Target: a DUF3806 domain-containing protein from Streptomyces, possibly one domain of it: MHLGSTPTASTAPRWAEDIVDVAREGARSELDYSVASLRYVDRVLGEIRDQNPPEGLMDSMLVEFGCYLGEVLVRCAGATWVDLDEGQRAGFGRGLGLRTPDGRLWDPIGAVVSWFARRSGQSAQAFVRTASVVAHR

Binder: a nanobody, the first incumbent: QVKLEESGGGLVQAGRSLRLSCAASEHLPRSTVIGWFRQAPGKERESVAVIKLHDGKISYADSVKGRFTISRDNAKKTLYLQMNSLKPEDTAVYYCAAWPIFNAKDLSWGQGTQVTVSS

Backbone model:
């Protein structure tokens, strides 16, 4: 499946707002950009994953959730979205990353995608906790 | 829960067109991802075209991009798949499915409609 567009450093916050808006309409939980809200993200993604959706169906929504995780880190850890250079892009497989004040690069979209595909055991809560701790050491 | 009913399948010569319809029994929440899927004999079911209701963003499988167009009519609660320039490899049972992501247990599949493309 091809997405029609992908987020950039300037548009990633809008992608996060899109999932926040629909969560307000359809979810039992609030996505208020708090760290605590990440338990709702993990629950929602887990419920969808348990249904084994066809490959590609959730790709756009996973990007939105990844952007949401990034926006949580912007608020709680002072992270900044960055458009990646050629070498960084090769490592992430995409053109967007998140930089914490200590200079490390993080891939919140990749974290969500990998967890959803059962390629990692790192939940949204765990990813943000790790990145936040590293940023404040 | 929402019921989905496909129609518009049939036998058609290669190069011709068909339009599939998927009627929903009720309005879908904006948090829904809805789309068309297909399964050819002996193959796994694959995504064909998907639309995210809250922003209208569409994704197509590489094999159909430029030939197929997904669209919807909210007043009629109907999703469409316009299939142009059909090829024998497009032969499959076509399904629609709706995924209300915040209530994933409410996922719905249609019963499918057969599309057969002859040489």
């Amino acid at each position: 499946m091809h997405l029609g567009s992908t987020p950039t450093a300037s548009t990633a916050p809008r992608w996060a707002e899109d999932i926040v808006d629909v969560a307000r309409e359809g979810a039992r939980s609030e996505l208020d950009y708090s760290v605590a809200s990440l338990r709702y993200v993990d629950r929602v993604l887990g419920e969808i994953r348990d249904q084994n959706p066809p490959e590609g169906l959730m790709d756009s929504m996973l990007v939105e959730f990844g952007c949401y995780l990034g926006e949580v880190l912007v608020r709680c850890a002072g992270a900044t979205w960055v458009d990646l250079d050629e070498g960084q892009r090769a490592g992430f497989g995409r053109g967007l990353g998140l930089r914490t004040p200590d200079g490390r690069l993080w891939d919140p979209i990749g974290a969500v995608v990998s967890w959803f595909a059962r390629r990692s055991g790192q939940s949204a809560q765990a990813f943000v906790r790790t990145a936040s701790v590293v940023a404040h050491r | 829960q929402v019921k989905l009913e496909e129609s518009g399948g049939g036998l058609v010569q290669a190069g011709r067109s068909l339009r599939l319809s998927c009627a929903a029994s009720e309005h879908l929440p904006r948090s829904t991802v809805i789309g068309w899927f297909r399964q050819a004999p002996g193959k796994e079911r694959e995504s064909v075209a998907v639309i995210k209701l809250h922003d209208g963003k569409i994704s197509y499988a590489d094999s159909v991009k430029g030939r197929f167009t997904i669209s919807r009519d909210n007043a009629k609660k109907t999703l469409y798949l316009q299939m142009n320039s059909l090829k024998p490899e497009d032969t499959a049972v076509y399904y629609c499915a709706a995924w209300p992501i915040f209530n994933a247990k409410d996922l719905s599949w249609g019963q499918g409609t057969q599309v057969t493309v002859s040489s």

Structures and outcomes here are computed, not measured: a structure prediction model scores each interface, and the effect of each mutation is inferred from that.

## Design 1: D to S at position 106

The mutation is D to S at position 106, in CDR3 of the binder. Predicted affinity rises, and this design becomes the incumbent. D106 makes no steady contact with the target, and S106 only grazes the target's Q51. Elsewhere, the binder's K52 loses its packing against the target's M61. These contacts hardly explain a gain. One possible reason is charge: the target's face carries several acids, and serine removes a negative charge from the binder.

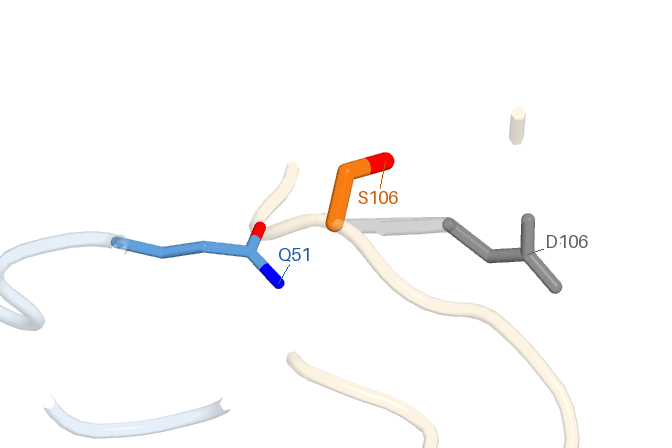
D to S at position 106, with the old side chain in gray, the new one in orange and the target's Q51 in blue. Dashes in these pictures mark polar contacts in a single prediction; the text goes by what most predictions agree on, which may be fewer bonds.

## Design 2: I to Y at position 34, G to I at position 35, I to V at position 58

Three mutations go in together: I to Y at position 34 and G to I at position 35, both in CDR1, and I to V at position 58 in CDR2. The design is predicted to bind far more weakly, and the incumbent stays. The whole binder shifts on the target. I35 now presses against the target's L57, while Y34 loses its light touch there and V58 loses a backbone-to-backbone hydrogen bond with G4. The binder's S47 and V50 both come away from the target's M1. Added bulk at positions 34 and 35 may force the shift, but this design cannot say which mutation does the harm.

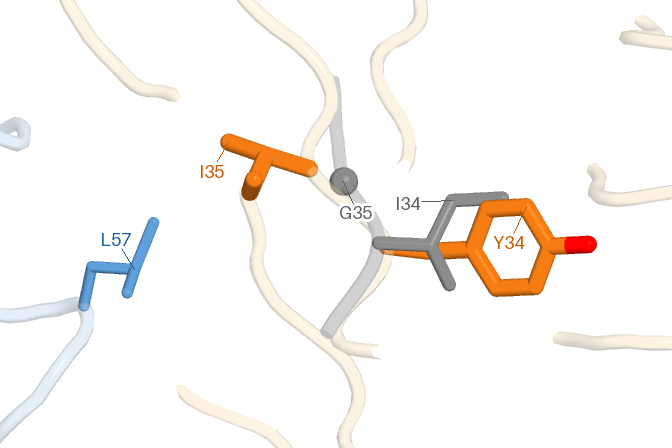
I to Y at position 34 and G to I at position 35, with the old binder laid onto the new pose and the target's L57 drawn.

## Design 3: R to I at position 30, S to E at position 31, N to S at position 103

This design combines R to I at position 30 and S to E at position 31, in CDR1, with N to S at position 103 in CDR3. Computed binding is about level with the incumbent, which is kept. R30 forms a salt bridge with the target's E25; uncharged I30 cannot, and only brushes it. E31 settles against the target's G26, and S103 makes no steady contact. The binder's K52 and H54 gain packing on M61, though K105 loses a backbone hydrogen bond to Q51. Gains and losses may offset each other, and the separate effects stay unknown.

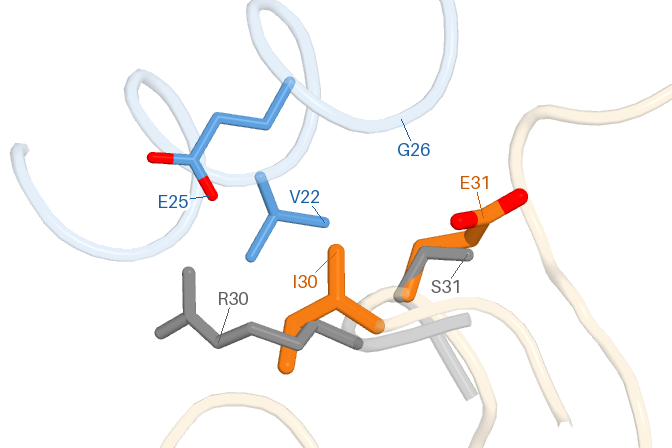
R to I at position 30 and S to E at position 31, with the target's V22, E25 and G26 drawn.

## Design 4: I to V at position 101

I becomes V at position 101, in CDR3. The mutation is predicted to strengthen binding, and the design becomes the incumbent. Before and after, this side chain sits against the same three target residues: I48, M58 and M61. All are greasy, so either side chain suits them. Valine is slightly smaller, and may fit the space a little better, but the contact list itself shows no difference.

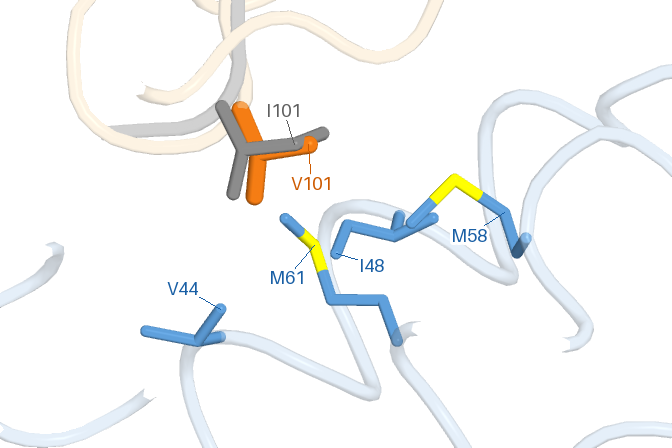
I to V at position 101, with the target's V44, I48, M58 and M61 drawn.

## Design 5: K to S at position 57

K gives way to S at position 57, in CDR2. Predicted affinity falls, and the incumbent stays. K57 lies along the target's W15, while the much shorter S57 leaves that ring and makes only slight contact with S60. Nearby, the binder's S47 and V50 lose their packing against M1, and I58 loses its backbone-to-backbone hydrogen bond with G4. The likely reason is lost reach: serine is too small to cover the tryptophan.

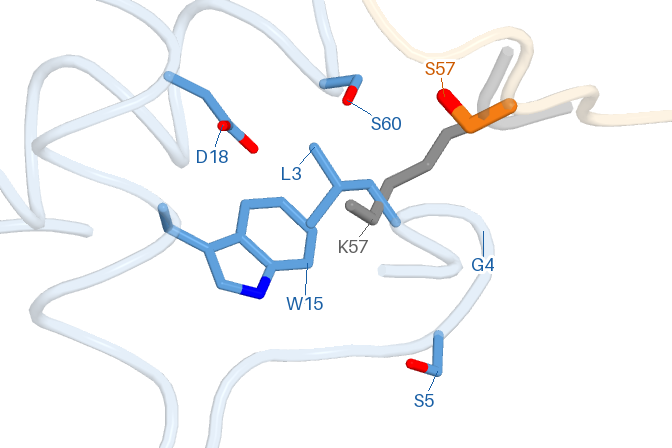
K to S at position 57, with the target's L3, G4, S5, W15, D18 and S60 drawn.

## Design 6: K to S at position 57, I to T at position 58, A to P at position 104

The same K to S at position 57 returns, now with I to T at position 58, also in CDR2, and A to P at position 104 in CDR3. Computed binding drops sharply, and the incumbent holds. S57 again gives up W15, and T58 has no steady contact where I58 had its backbone bond with G4. P104 does gain packing against the target's E47 and I48, but S47 and V50 leave M1, and S59 leaves L3. The drop is larger than with the position 57 mutation alone, so at least one of the other two probably adds harm; which one is not isolated.

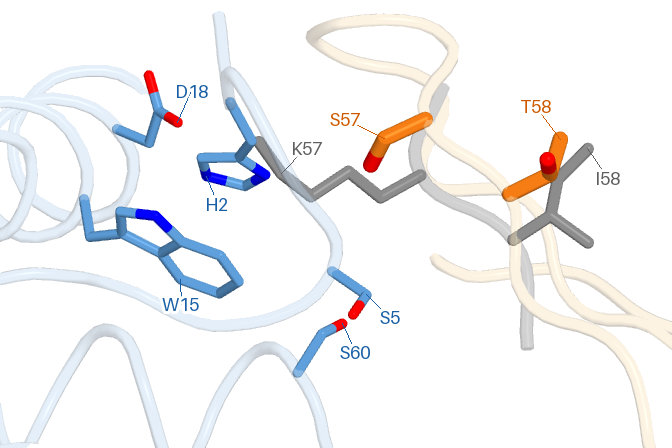
K to S at position 57 and I to T at position 58, with the target's H2, S5, W15, D18 and S60 drawn.

## Design 7: K to R at position 52

K becomes R at position 52, in CDR2. The mutation is predicted to weaken binding by a large margin, and the incumbent remains. K52 has a salt bridge with the target's E64, a hydrogen bond to S60 and packing around both. R52 keeps the bridge to E64 and adds one to D18, yet loses the bond to S60 and the close packing. Both side chains are positive, so charge alone cannot explain the result. Arginine's larger head group may simply fit this spot less well.

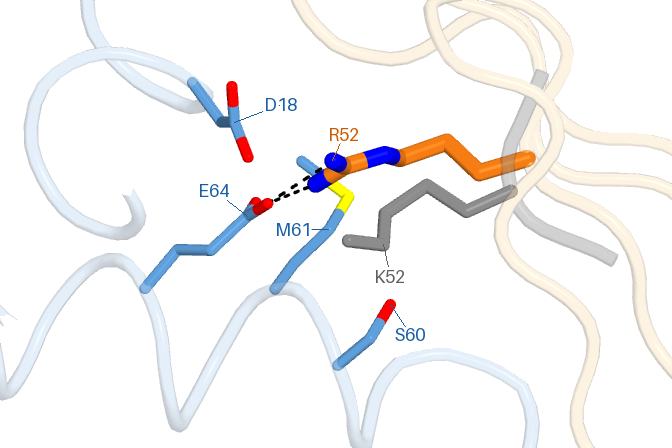
K to R at position 52, with the target's D18, S60, M61 and E64 drawn.

## Design 8: T to D at position 32

T becomes D at position 32, in CDR1. Predicted affinity falls steeply, and the incumbent is unchanged. Neither T32 nor D32 has a steady contact with the target, so the loss shows up around it. The binder's R30 no longer rests against E25, V33 leaves L57 and K57 leaves W15, while S31 and A104 pick up E25 and I48. Aspartate brings a negative charge towards a target face that already holds D18, E25 and E64, and repulsion is a plausible cause.

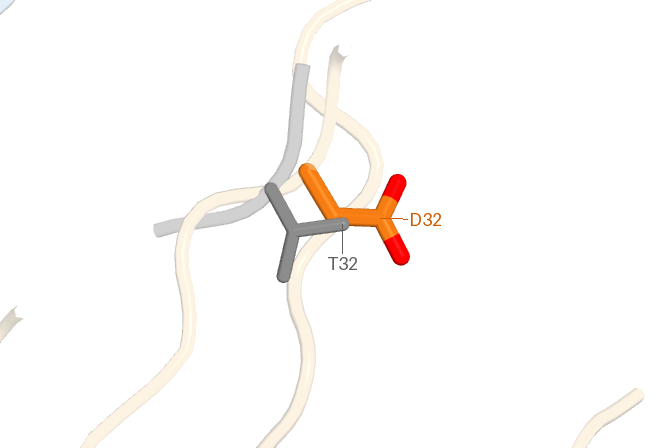
T to D at position 32, where no target residue is close enough to be drawn.

## Design 9: H to R at position 54

H is replaced by R at position 54, in CDR2. Computed binding barely moves, and the incumbent is kept. H54 sits against the target's D18 and V22 and has a hydrogen bond to E64. R54 trades these for salt bridges with D18, D21 and E25. K57 now forms a salt bridge with E64, but K52 loses its hydrogen bond to S60 and R30 its packing on E25. The positive charge suits these acids, and what it gains seems to be paid for by its neighbors.

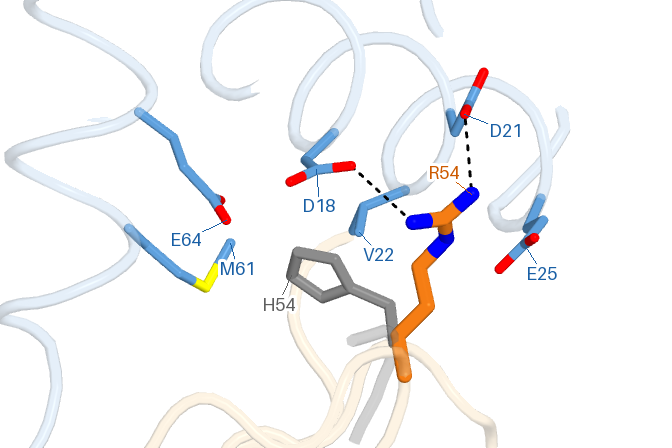
H to R at position 54, with the target's D18, D21, V22, E25, M61 and E64 drawn.

## Design 10: S to Y at position 59

S becomes Y at position 59, at the end of CDR2. The design is predicted to bind far less tightly, so the incumbent stays. S59 rests on the target's L3; Y59 keeps that contact and adds S60. Meanwhile K52 loses packing against E64, H54 against D18 and K57 against W15. A backbone hydrogen bond from L107 to Q51 appears, but does not rescue the design. Tyrosine is much larger than serine, and probably crowds the CDR2 side chains beside it.

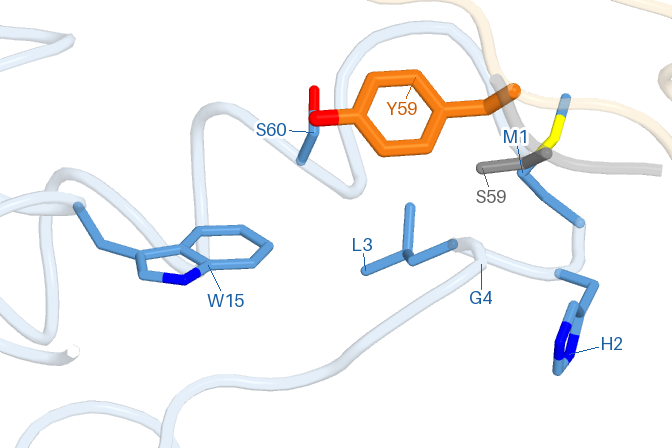
S to Y at position 59, with the target's M1, H2, L3, G4, W15 and S60 drawn.

## Design 11: L to P at position 28

L becomes P at position 28, at the start of CDR1. Predicted affinity drops by a large margin, and the incumbent stands. Neither residue has a steady contact with the target. In CDR2, K52 loses packing against E64, and H54 moves from D18 to M61; in CDR3, A104 gains I48. These small changes do not explain so large a fall. Proline stiffens a chain, so the loop itself may be disturbed, but the contacts cannot confirm it.

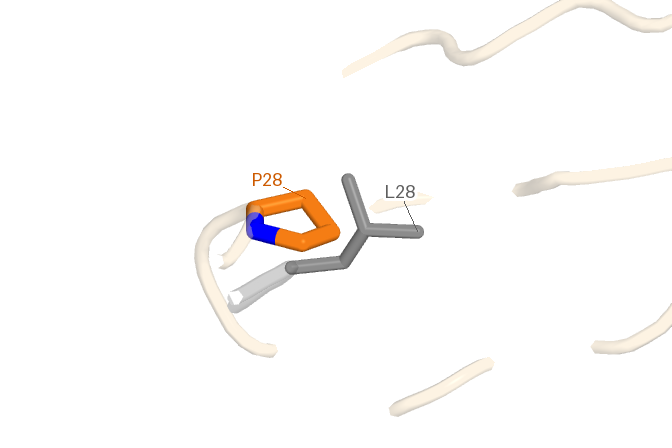
L to P at position 28, where no target residue is close enough to be drawn.

## Design 12: K to N at position 105

K becomes N at position 105, in CDR3. Computed binding stays about the same, and the incumbent is retained. K105 lightly touches the target's Q51. N105 forms a hydrogen bond to E47, and its backbone forms another to Q51, while V101 loses its packing on M58. The new polar contacts may be offset by that lost greasy one.

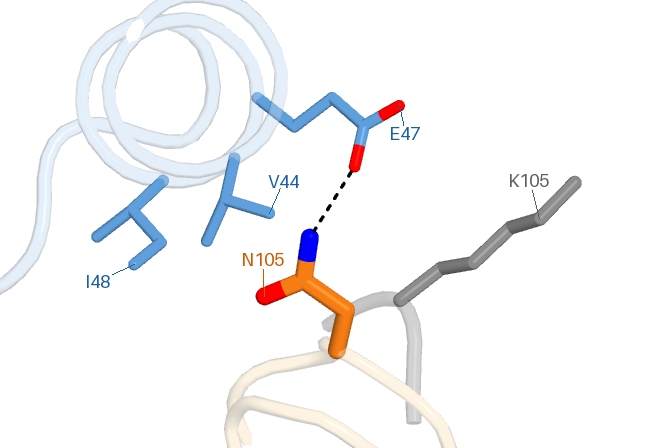
K to N at position 105, with the target's V44, E47 and I48 drawn.

## Design 13: I to M at position 34, W to Q at position 99, N to S at position 103

Three mutations arrive together: I to M at position 34 in CDR1, and W to Q at position 99 and N to S at position 103 in CDR3. Predicted affinity rises, and this design becomes the incumbent. M34 touches L57 as lightly as I34 did, and S103 just reaches R28. The larger change is at position 99. W99 covers the target's I48, Q51, P53 and L57; Q99 keeps I48 and L57, adds M58 and forms a hydrogen bond to Q51. L107 also gains a backbone hydrogen bond to Q51, and F102 reaches L31, though R30 and H54 lose some packing. A polar side chain can pair with Q51 as tryptophan does not here, but the gain belongs to the trio.

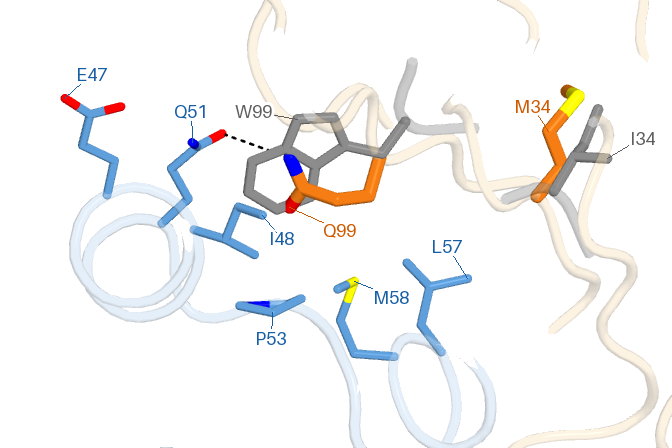
I to M at position 34 and W to Q at position 99, with the target's E47, I48, Q51, P53, L57 and M58 drawn.

## Design 14: G to F at position 35

G becomes F at position 35, in CDR1. The mutation is predicted to weaken binding severely, and the incumbent stays. G35 only grazes the target's L57, whereas F35 presses on it. The whole binder shifts: V33 leaves L57, S47 leaves M1 and K52 loses its hydrogen bond to S60. A large ring in place of glycine probably finds no room here without moving the binder.

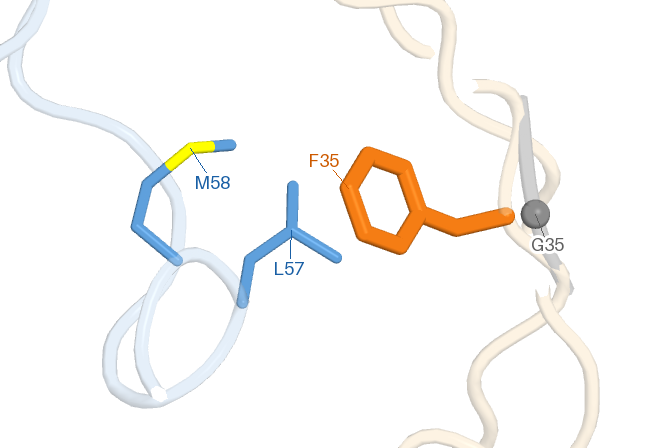
G to F at position 35, with the old binder laid onto the new pose and the target's L57 and M58 drawn.

## Design 15: V to S at position 50, H to F at position 54, S to W at position 103

This design joins V to S at position 50 and H to F at position 54, in CDR2, with S to W at position 103 in CDR3. Computed binding goes down, and the incumbent is kept. V50 sits against M1 and L57; the smaller, polar S50 has only faint contact. F54 gains D21 and E25 but cannot keep the hydrogen bond to E64, and K52 loses S60. W103 finds packing on G26 and A27. Lost greasy contact at position 50 is one possible cause, though the three are not separated.

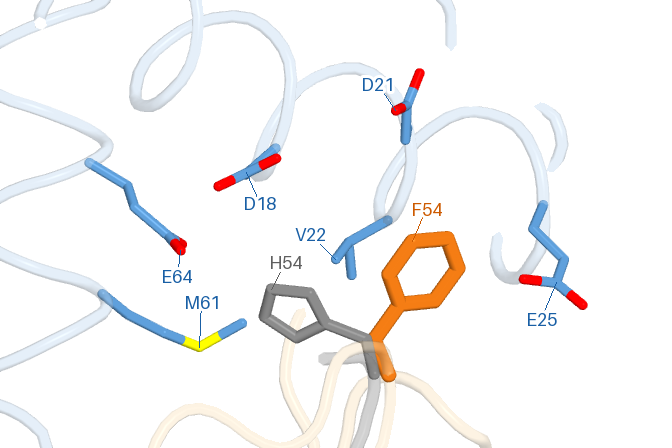
H to F at position 54, with the target's D18, D21, V22, E25, M61 and E64 drawn.

## Design 16: I to V at position 58

I becomes V at position 58, in CDR2. Predicted affinity holds steady, and the incumbent remains. I58 lies lightly against the target's G4, and V58 has a backbone-to-backbone hydrogen bond with it. The two side chains are both greasy and close in size, which fits the small effect.

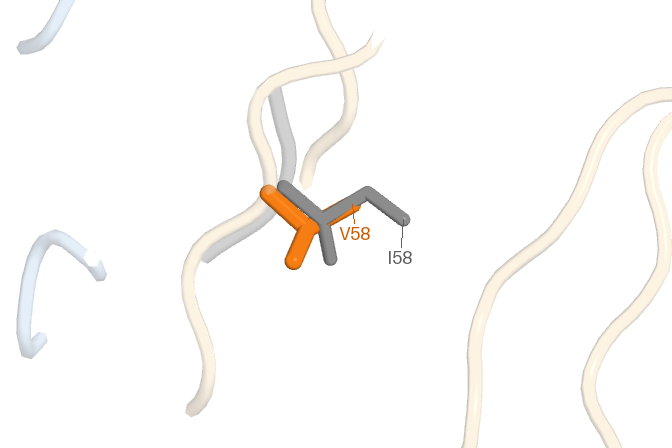
I to V at position 58, where no target residue is close enough to be drawn.

## Design 17: P to M at position 100

P becomes M at position 100, in CDR3. Computed binding is essentially unchanged, and the incumbent stays. Both residues touch the target's I48 only lightly. K105 gains packing on V44 and E47 and a salt bridge with E47, yet the prediction does not improve; the contacts do not show why.

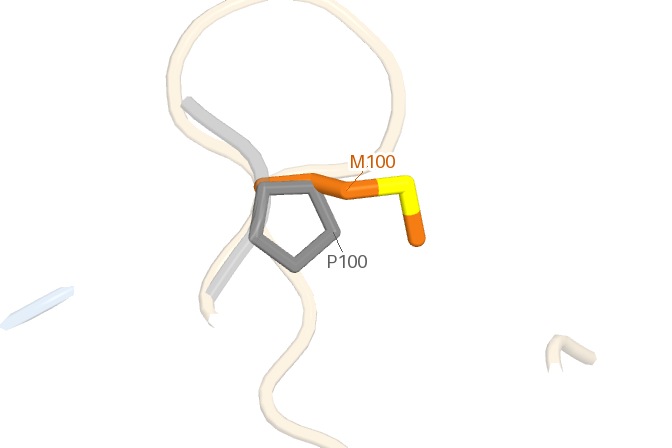
P to M at position 100, where no target residue is close enough to be drawn.

## Design 18: S to F at position 106

S becomes F at position 106, in CDR3. The mutation is predicted to leave binding about where it was, so the incumbent is kept. S106 grazes the target's Q51, while F106 lies firmly against it. Q51 is polar, so a greasy ring may gain little from covering it.

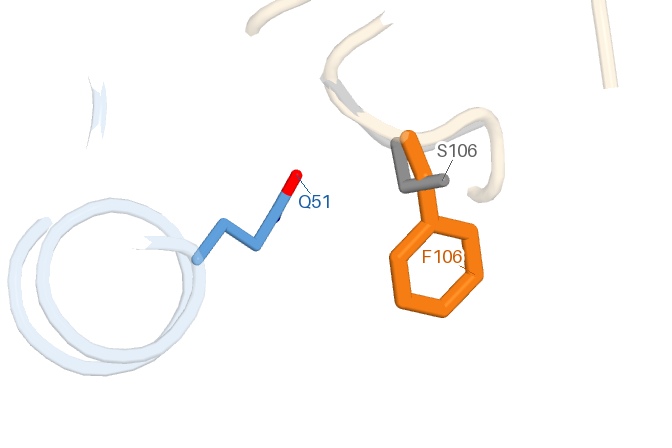
S to F at position 106, with the target's Q51 drawn.

## The final design

The best design overall is the one from design 13. It differs from the start by I to M at position 34, W to Q at position 99, I to V at position 101, N to S at position 103 and D to S at position 106, and its predicted affinity is far higher than the start's.

Final binder: QVKLEESGGGLVQAGRSLRLSCAASEHLPRSTVMGWFRQAPGKERESVAVIKLHDGKISYADSVKGRFTISRDNAKKTLYLQMNSLKPEDTAVYYCAAQPVFSAKSLSWGQGTQVTVSS

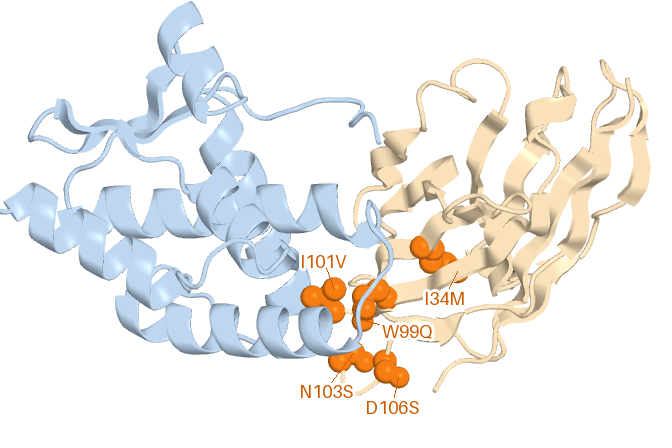
The whole final complex, with the target in pale blue, the binder in pale orange and the side chains that differ from the start as orange spheres.

## What this target wants from a binder

The predictions favor a greasy CDR3 core. F102 fills a pocket lined by the target's I19, V22, A23, L31, Y40, V44 and F65; it is never mutated, so its importance is inferred from contacts alone. Position 101 wants a compact greasy side chain against I48, M58 and M61, with V predicted better than I. At position 99, Q suits the mixed surface around Q51, although its gain comes with two other mutations.

CDR2 meets the acids. Position 52 wants K specifically, since R is predicted far worse despite its matching charge. Position 57 favors K, long enough to lie along W15. Position 54 accepts H or R. V50 offers greasy contact to M1 and L57, but its loss is tested only in company. Position 59 favors a small S, and position 58 tolerates I or V.

The predictions advise against bulk at position 35, a negative charge at position 32 and P at position 28. At position 106, losing the negative charge is predicted to help, and enlarging S to F adds nothing. More contacts do not by themselves bring a better prediction: several designs gain salt bridges or packing and still stand level or fall.